The target is a glutaredoxin domain-containing protein from Flavobacteriales: MKIKIYGADWCIDCLNLKNYLESKNIRYEYIIITNNKEASDFVQEINNGKKIIPTIDIEGKVYANPNINELNKILKLN

The starting binder is a 125-residue nanobody: QVQLVESGGGSVQAGGSLRLSCAASGRTSSIFAMAWFRQAPGKERENVAVIFKSGRVTYYAESVKGRFTISRDNAKNTVYLQMNSLKPEDTAVYYCAARTERGTGFLEPEDYDYWGQGTQVTVSS

Co-folded model of the target and the binder:
Amino acid sequence: MKIKIYGADWCIDCLNLKNYLESKNIRYEYIIITNNKEASDFVQEINNGKKIIPTIDIEGKVYANPNINELNKILKLN
Amino acid sequence: QVQLVESGGGSVQAGGSLRLSCAASGRTSSIFAMAWFRQAPGKERENVAVIFKSGRVTYYAESVKGRFTISRDNAKNTVYLQMNSLKPEDTAVYYCAARTERGTGFLEPEDYDYWGQGTQVTVSS
Repeated sequence: MKIKIYGADWCIDCLNLKNYLESKNIRYEYIIITNNKEASDFVQEINNGKKIIPTIDIEGKVYANPNINELNKILKLN
Repeated sequence: QVQLVESGGGSVQAGGSLRLSCAASGRTSSIFAMAWFRQAPGKERENVAVIFKSGRVTYYAESVKGRFTISRDNAKNTVYLQMNSLKPEDTAVYYCAARTERGTGFLEPEDYDYWGQGTQVTVSS
């Protein structure tokens, strides 16, 4: 399962997402958008111009700051 | 409310190039993303490339990276697929697709609202 998280080091919701996935032993690529124009453009493009972080890409499906219940459904977790 | 018409398909020898065009008409200001898909005989329709509204963000299937380039001309409401270094396995019907509704995916046929009729690309060895 190919998972990418677009986020920032100062972002508490991003840290919570990372910690949650790690607690489930789920691997992910973490992409910091702060000084990465390409990543920032992607996040803004799929979020109607808004830099919503965390934004998670799961196998080509993109979700803006999902809560734990949404994330469990997306990842098919109990 | 969006119509898509592909053109530029044809037959070419392996190693050759073709440029596909997809002209969009109707309510084109609502288009969020446009994509090229292809379907070879006996296979499922697969994503080839995606270009988003700004024109700055693109996505490519691994099998075509470095050989194909998607681009758009907003003044003409037209998206292009420049296909270089063509291989026999690129032989397929190529479809243009557009997405106007919000959703989470962009790589599956189900993620797209409008489709063109398709244009045949045949690459002979």

The site of interest has a helical part (target Lys37, Asp41, Phe42, Glu45 and Ile46) and a strand part (Asp57, Lys61, Val62 and Tyr63), with Glu59 and Gly60 in a loop. Every structure and outcome here is a computed prediction, and nothing is measured in an assay.

Numbering runs sequentially along each chain, without an antibody scheme. Each candidate is compared with the parent sequence, the best design so far. The first parent is the starting nanobody, which the model cannot place on the target with confidence.

## Candidate 1: positions 107 and 111

Q: What happens when the binder's CDR3 takes leucine 107 to tyrosine and aspartate 111 to glutamine?

A: The candidate scores below the parent sequence. It adds an aromatic ring and removes a negative charge, but neither design has a reliable pose, so contacts cannot explain the drop.

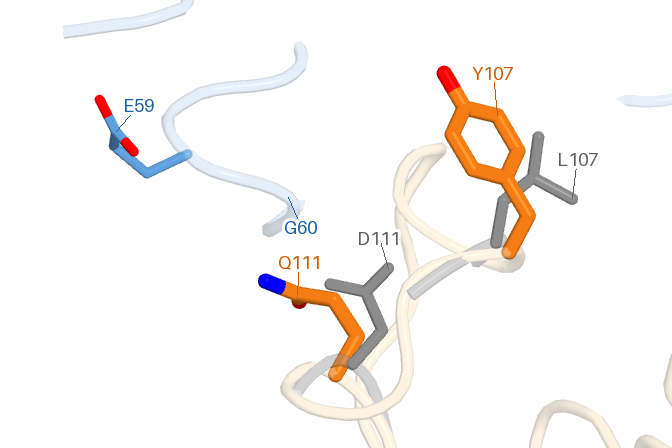
Leucine 107 to tyrosine and aspartate 111 to glutamine near target Glu59 and Gly60, with the old binder laid onto the new pose (old side chains gray, new orange, target blue). Only one of the repeated predictions is pictured each time, with dashes for its possible hydrogen bonds; the text follows the consensus of the predictions, so the two can differ.

## Candidate 2: positions 107 and 111 again

Q: What about leucine 107 to arginine with aspartate 111 to leucine?

A: This pair is predicted to be damaging. CDR3 becomes more positive, while the binder's position on the target stays uncertain.

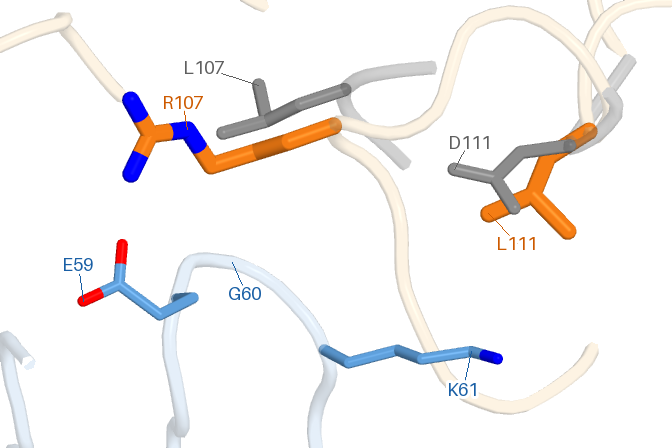
Leucine 107 to arginine and aspartate 111 to leucine, with target Glu59, Gly60 and Lys61.

## Candidate 3: position 104

Q: How does threonine 104 to phenylalanine fare in CDR3?

A: It scores below the parent. A large hydrophobic ring replaces a small polar side chain without producing a dependable interface.

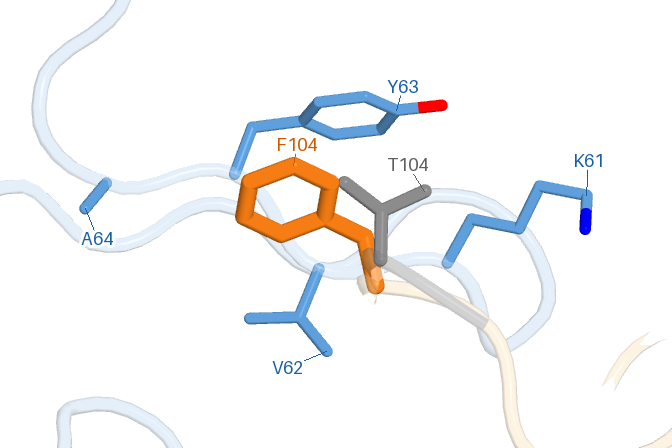
Threonine 104 to phenylalanine, with target Lys61 through Ala64.

## Candidate 4: positions 32 and 57

Q: What comes of phenylalanine 32 to tyrosine in CDR1 and valine 57 to isoleucine in CDR2?

A: Together they are predicted to be damaging. Both are conservative, adding a hydroxyl and a carbon respectively, and the binding mode remains unresolved.

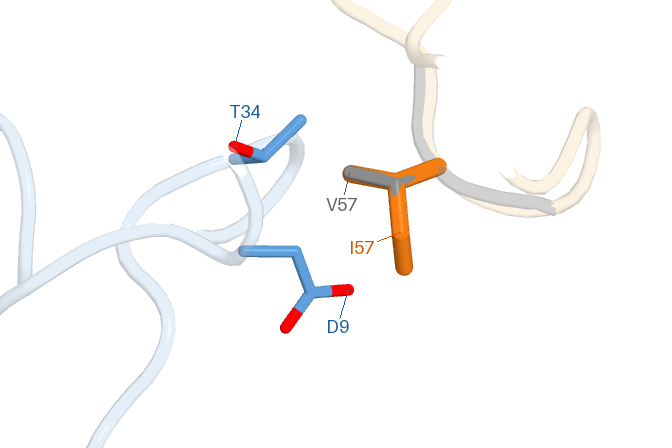
Valine 57 to isoleucine near target Asp9 and Thr34, with the old binder laid onto the new pose.

## Candidate 5: positions 52, 105 and 111

Q: How does the binder respond to phenylalanine 52 to leucine in CDR2, plus glycine 105 to aspartate and aspartate 111 to tyrosine in CDR3?

A: The result scores below the parent. CDR2 loses a ring and CDR3 loses a flexible glycine, but with no trustworthy placement, the cause is unclear.

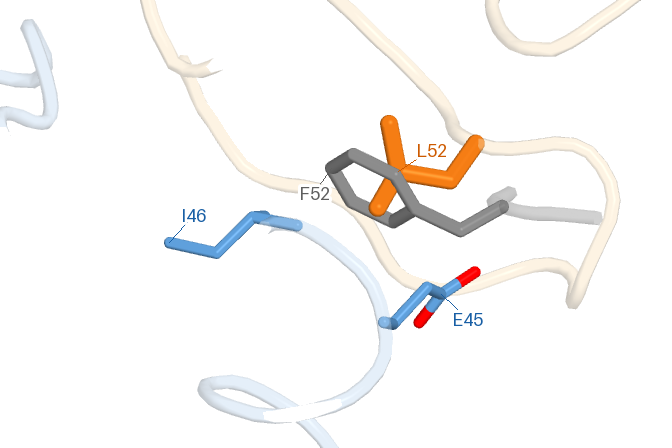
Phenylalanine 52 to leucine, with target Glu45 and Ile46.

## Candidate 6: positions 32, 56 and 104

Q: What follows from phenylalanine 32 to tyrosine, arginine 56 to proline and threonine 104 to proline, one in each CDR?

A: The prediction is that they are damaging. Proline restricts a loop and lacks the backbone NH used in hydrogen bonding, though the pose is too uncertain to show whether that matters here.

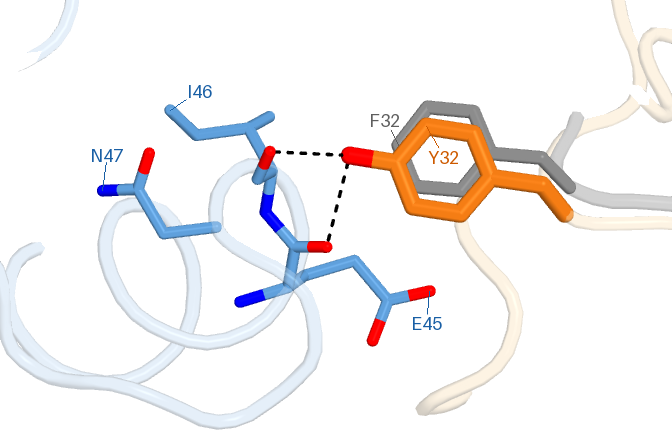
Phenylalanine 32 to tyrosine, with target Glu45, Ile46 and Asn47.

## Candidate 7: positions 54, 102 and 104

Q: What if serine 54 to tyrosine in CDR2 joins arginine 102 to glutamine and threonine 104 to tryptophan in CDR3?

A: This candidate also scores below the parent. The added aromatic surface does not settle the nanobody against the target.

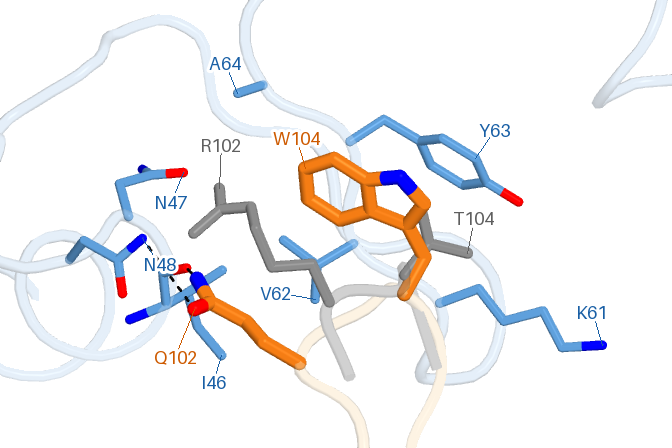
Threonine 104 to tryptophan and arginine 102 to glutamine, with target Ile46 through Asn48 and Lys61 through Ala64.

## Candidate 8: position 54

Q: What does serine 54 to threonine do by itself?

A: It is predicted to be damaging. The hydroxyl stays and a methyl group is added, but there are no reliable contacts to account for the loss.

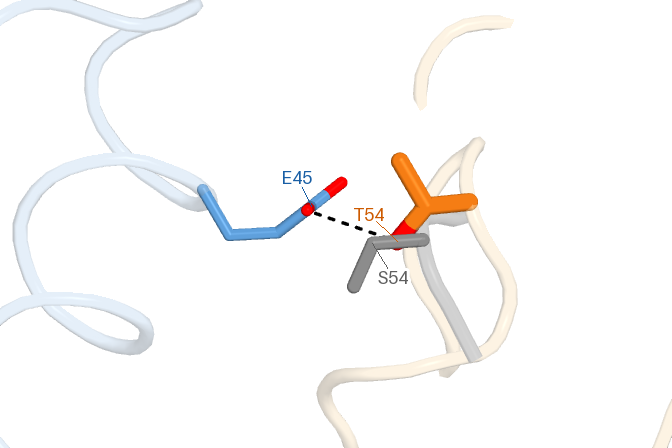
Serine 54 to threonine, with target Glu45.

## Candidate 9: positions 59, 106 and 111

Q: Where does tyrosine 59 to leucine in CDR2 lead, combined with phenylalanine 106 to glycine and aspartate 111 to tyrosine in CDR3?

A: It scores below the parent, which is still the starting nanobody. The binder loses two rings and gains another, and the model remains unsure where it sits.

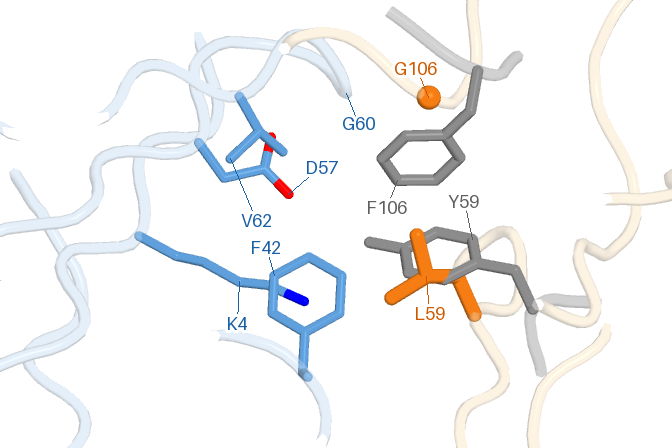
Phenylalanine 106 to glycine and tyrosine 59 to leucine, with target Lys4, Phe42, Asp57, Gly60 and Val62.

## Candidate 10: positions 52 and 104

Q: What is the effect of phenylalanine 52 to tryptophan with threonine 104 to arginine?

A: The pair is predicted to be advantageous and becomes the new parent sequence. A defined pose appears where there was none. Binder Trp52 rests against Phe42, Glu45 and Ile46 on the target helix, where its broad ring can plausibly cover exposed hydrophobic surface.

Binder Arg104 lies along target Lys61 and Tyr63. Its backbone hydrogen-bonds to the backbone of target Val62, as neighboring strands do in a sheet, and its side chain bonds to that backbone too. Both parts of the site are now engaged, but the substitutions arrive together, so neither can claim the gain alone.

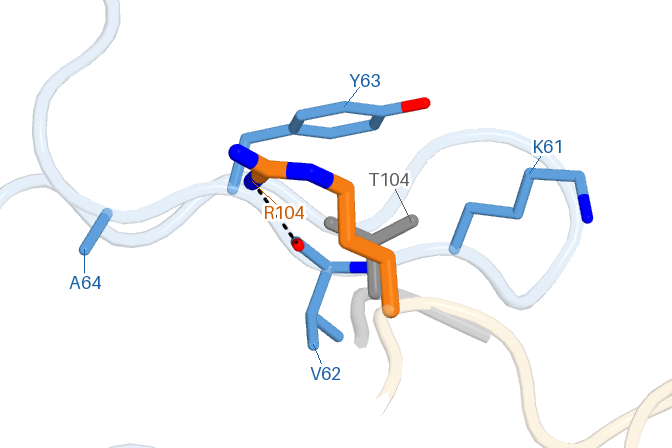
Threonine 104 to arginine, with target Lys61 through Ala64.

## Candidate 11: position 104

Q: What happens on changing arginine 104 to glutamate?

A: The candidate scores far below the new parent. The pose becomes uncertain, taking with it the arginine's contacts with target Lys61, Val62 and Tyr63. A negative charge might seem a good match for Lys61, but a carboxylate cannot donate a hydrogen bond to a backbone carbonyl. Losing that bond to Val62 may be part of the cost.

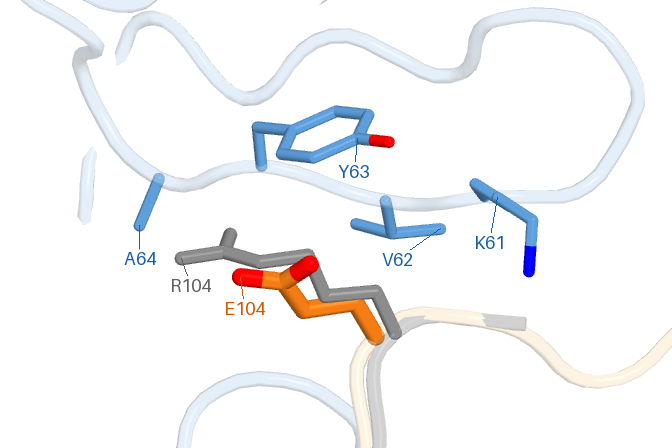
Arginine 104 to glutamate, with target Lys61 through Ala64.

## Candidate 12: position 107

Q: How does leucine 107 to serine compare?

A: It is predicted to be severely damaging. In the parent, binder Leu107 sits against target Gly60, and with serine the model no longer finds a convincing pose. Glycine leaves its backbone exposed, and leucine probably covers that surface in a way a short polar side chain cannot.

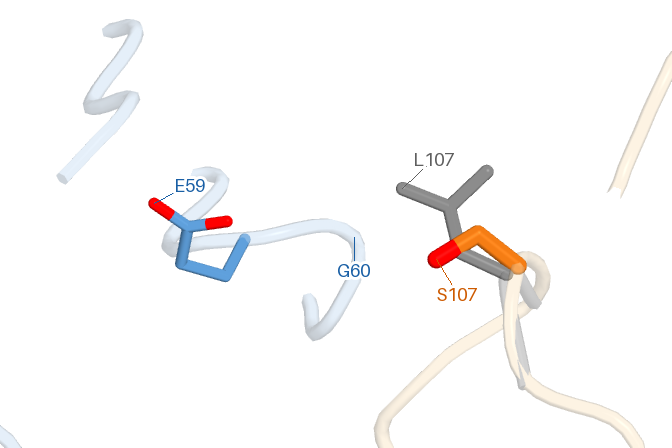
Leucine 107 to serine near target Glu59 and Gly60, with the variant laid onto the parent's pose.

## Candidate 13: positions 54 and 59

Q: What do serine 54 to arginine and tyrosine 59 to lysine do to CDR2?

A: They score far below the parent, and the placement becomes unreliable. Binder Ser54 hydrogen-bonds to target Glu45 through both backbone and side chain, while binder Tyr59 has no consistent contact. Arginine could in principle pair with a glutamate, but it may be too long for this close arrangement. The lysine could also contribute to the loss.

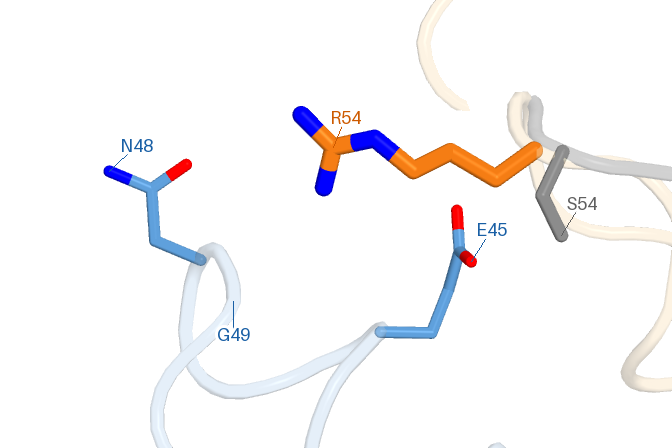
Serine 54 to arginine near target Glu45, Asn48 and Gly49, with the variant laid onto the parent's pose.

## Candidate 14: positions 54 and 104

Q: And serine 54 to tyrosine with arginine 104 to tyrosine?

A: The combination is predicted to be highly damaging, and no clear pose survives. It replaces both the serine that bonds to target Glu45 and the arginine that bonds to target Val62. Tyrosine can donate a hydrogen bond, but its rigid ring may hold the hydroxyl in an unsuitable place. Either substitution, or both, could be responsible.

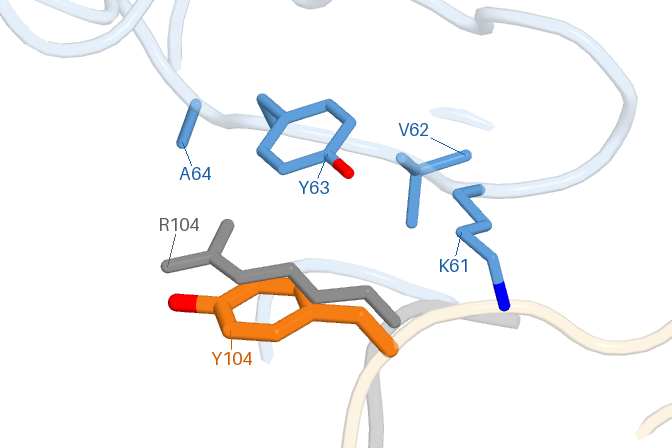
Arginine 104 to tyrosine near target Lys61 through Ala64, with the variant laid onto the parent's pose.

## Candidate 15: position 106

Q: What does phenylalanine 106 to tyrosine change in CDR3?

A: It scores far above the parent and is carried forward. Binder Phe106 already touches target Gly60 and Val62 and makes a backbone-to-backbone hydrogen bond with Gly60. Tyrosine keeps all of this, and also contacts and hydrogen-bonds to target Asp57. Elsewhere, binder Asp111 gains a salt bridge with target Lys61.

This lone substitution adds only a hydroxyl. The likely explanation is that it reaches a polar partner without disturbing the ring's fit, which may steady the rest of the loop.

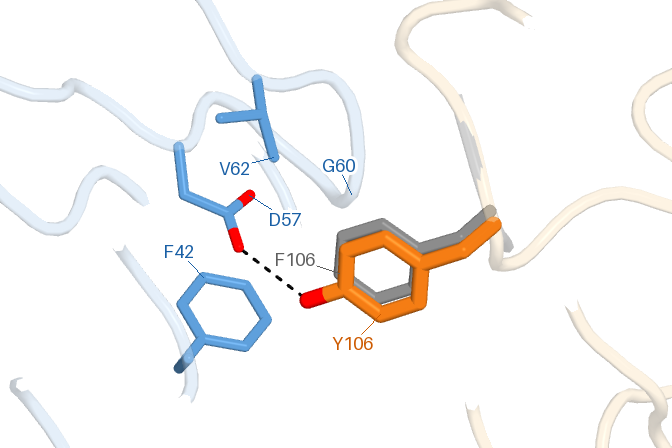
Phenylalanine 106 to tyrosine, with target Phe42, Asp57, Gly60 and Val62.

## Candidate 16: positions 33, 102 and 104

Q: What results from alanine 33 to leucine in CDR1, with arginine 102 to lysine and arginine 104 to histidine in CDR3?

A: The set is predicted to be advantageous, and all three are kept. Binder position 33 has no lasting target contact before or after. Lys102 gives up the hydrogen bond and packing that Arg102 makes with target Asn48.

His104 preserves the arginine's contacts with target Lys61, Val62 and Tyr63, including the hydrogen bonds to the Val62 backbone. Histidine is usually neutral, which suggests that a well-placed donor matters more here than positive charge. The contacts do not explain the gain, and no single substitution can be credited.

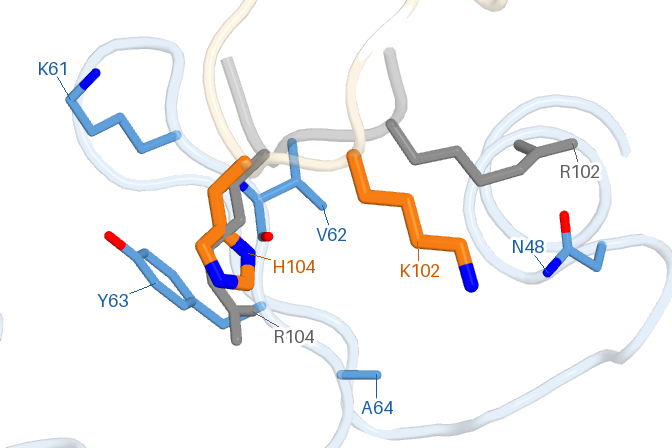
Arginine 104 to histidine and arginine 102 to lysine, with target Asn48 and Lys61 through Ala64.

## What this target wants

The best design overall is candidate 16: QVQLVESGGGSVQAGGSLRLSCAASGRTSSIFLMAWFRQAPGKERENVAVIWKSGRVTYYAESVKGRFTISRDNAKNTVYLQMNSLKPEDTAVYYCAARTEKGHGYLEPEDYDYWGQGTQVTVSS

It differs from the start at Leu33, Trp52, Lys102, His104 and Tyr106. It scores far above the starting nanobody, with moderate confidence in the predicted interface.

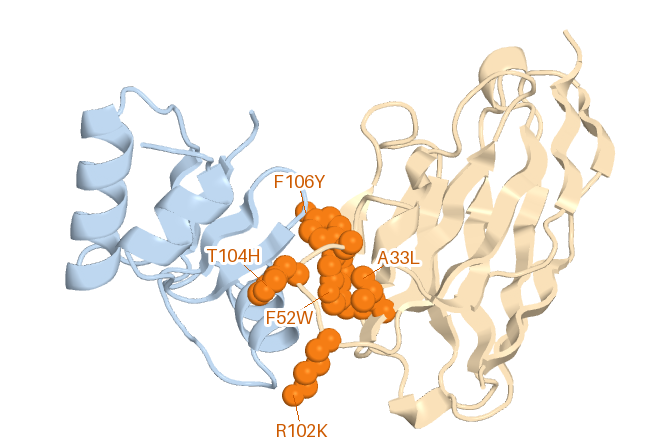
The whole final complex, with the target pale blue, the binder pale orange and side chains that differ from the start as orange spheres.

On the helix, the predictions favor hydrophobic packing surrounded by hydrogen bonds from CDR2. Binder Trp52 covers target Phe42, Glu45 and Ile46, while binder Val57 meets Asp41, Phe42 and Glu45. Binder Ser54 and the backbone of Lys53 bond to Glu45. Binder Arg56 forms a salt bridge with Asp41, although it also sits near the like charge of target Lys37.

Along the strand and loop, they favor a CDR3 that pairs its backbone with target Gly60 and Val62. The preferred binder side chains are histidine or arginine at 104 to bond to the Val62 backbone, tyrosine at 106 to reach Asp57, leucine at 107 against Gly60, and aspartate at 111 opposite Lys61.

The predictions argue against glutamate at 104 and serine at 107, each very costly alone. Larger residues at 54, phenylalanine, tyrosine or tryptophan at 104, and replacements for Asp111 also appear only in candidates that score below their parent. That evidence is weaker, since each comes alongside other substitutions or in a binder with no settled pose.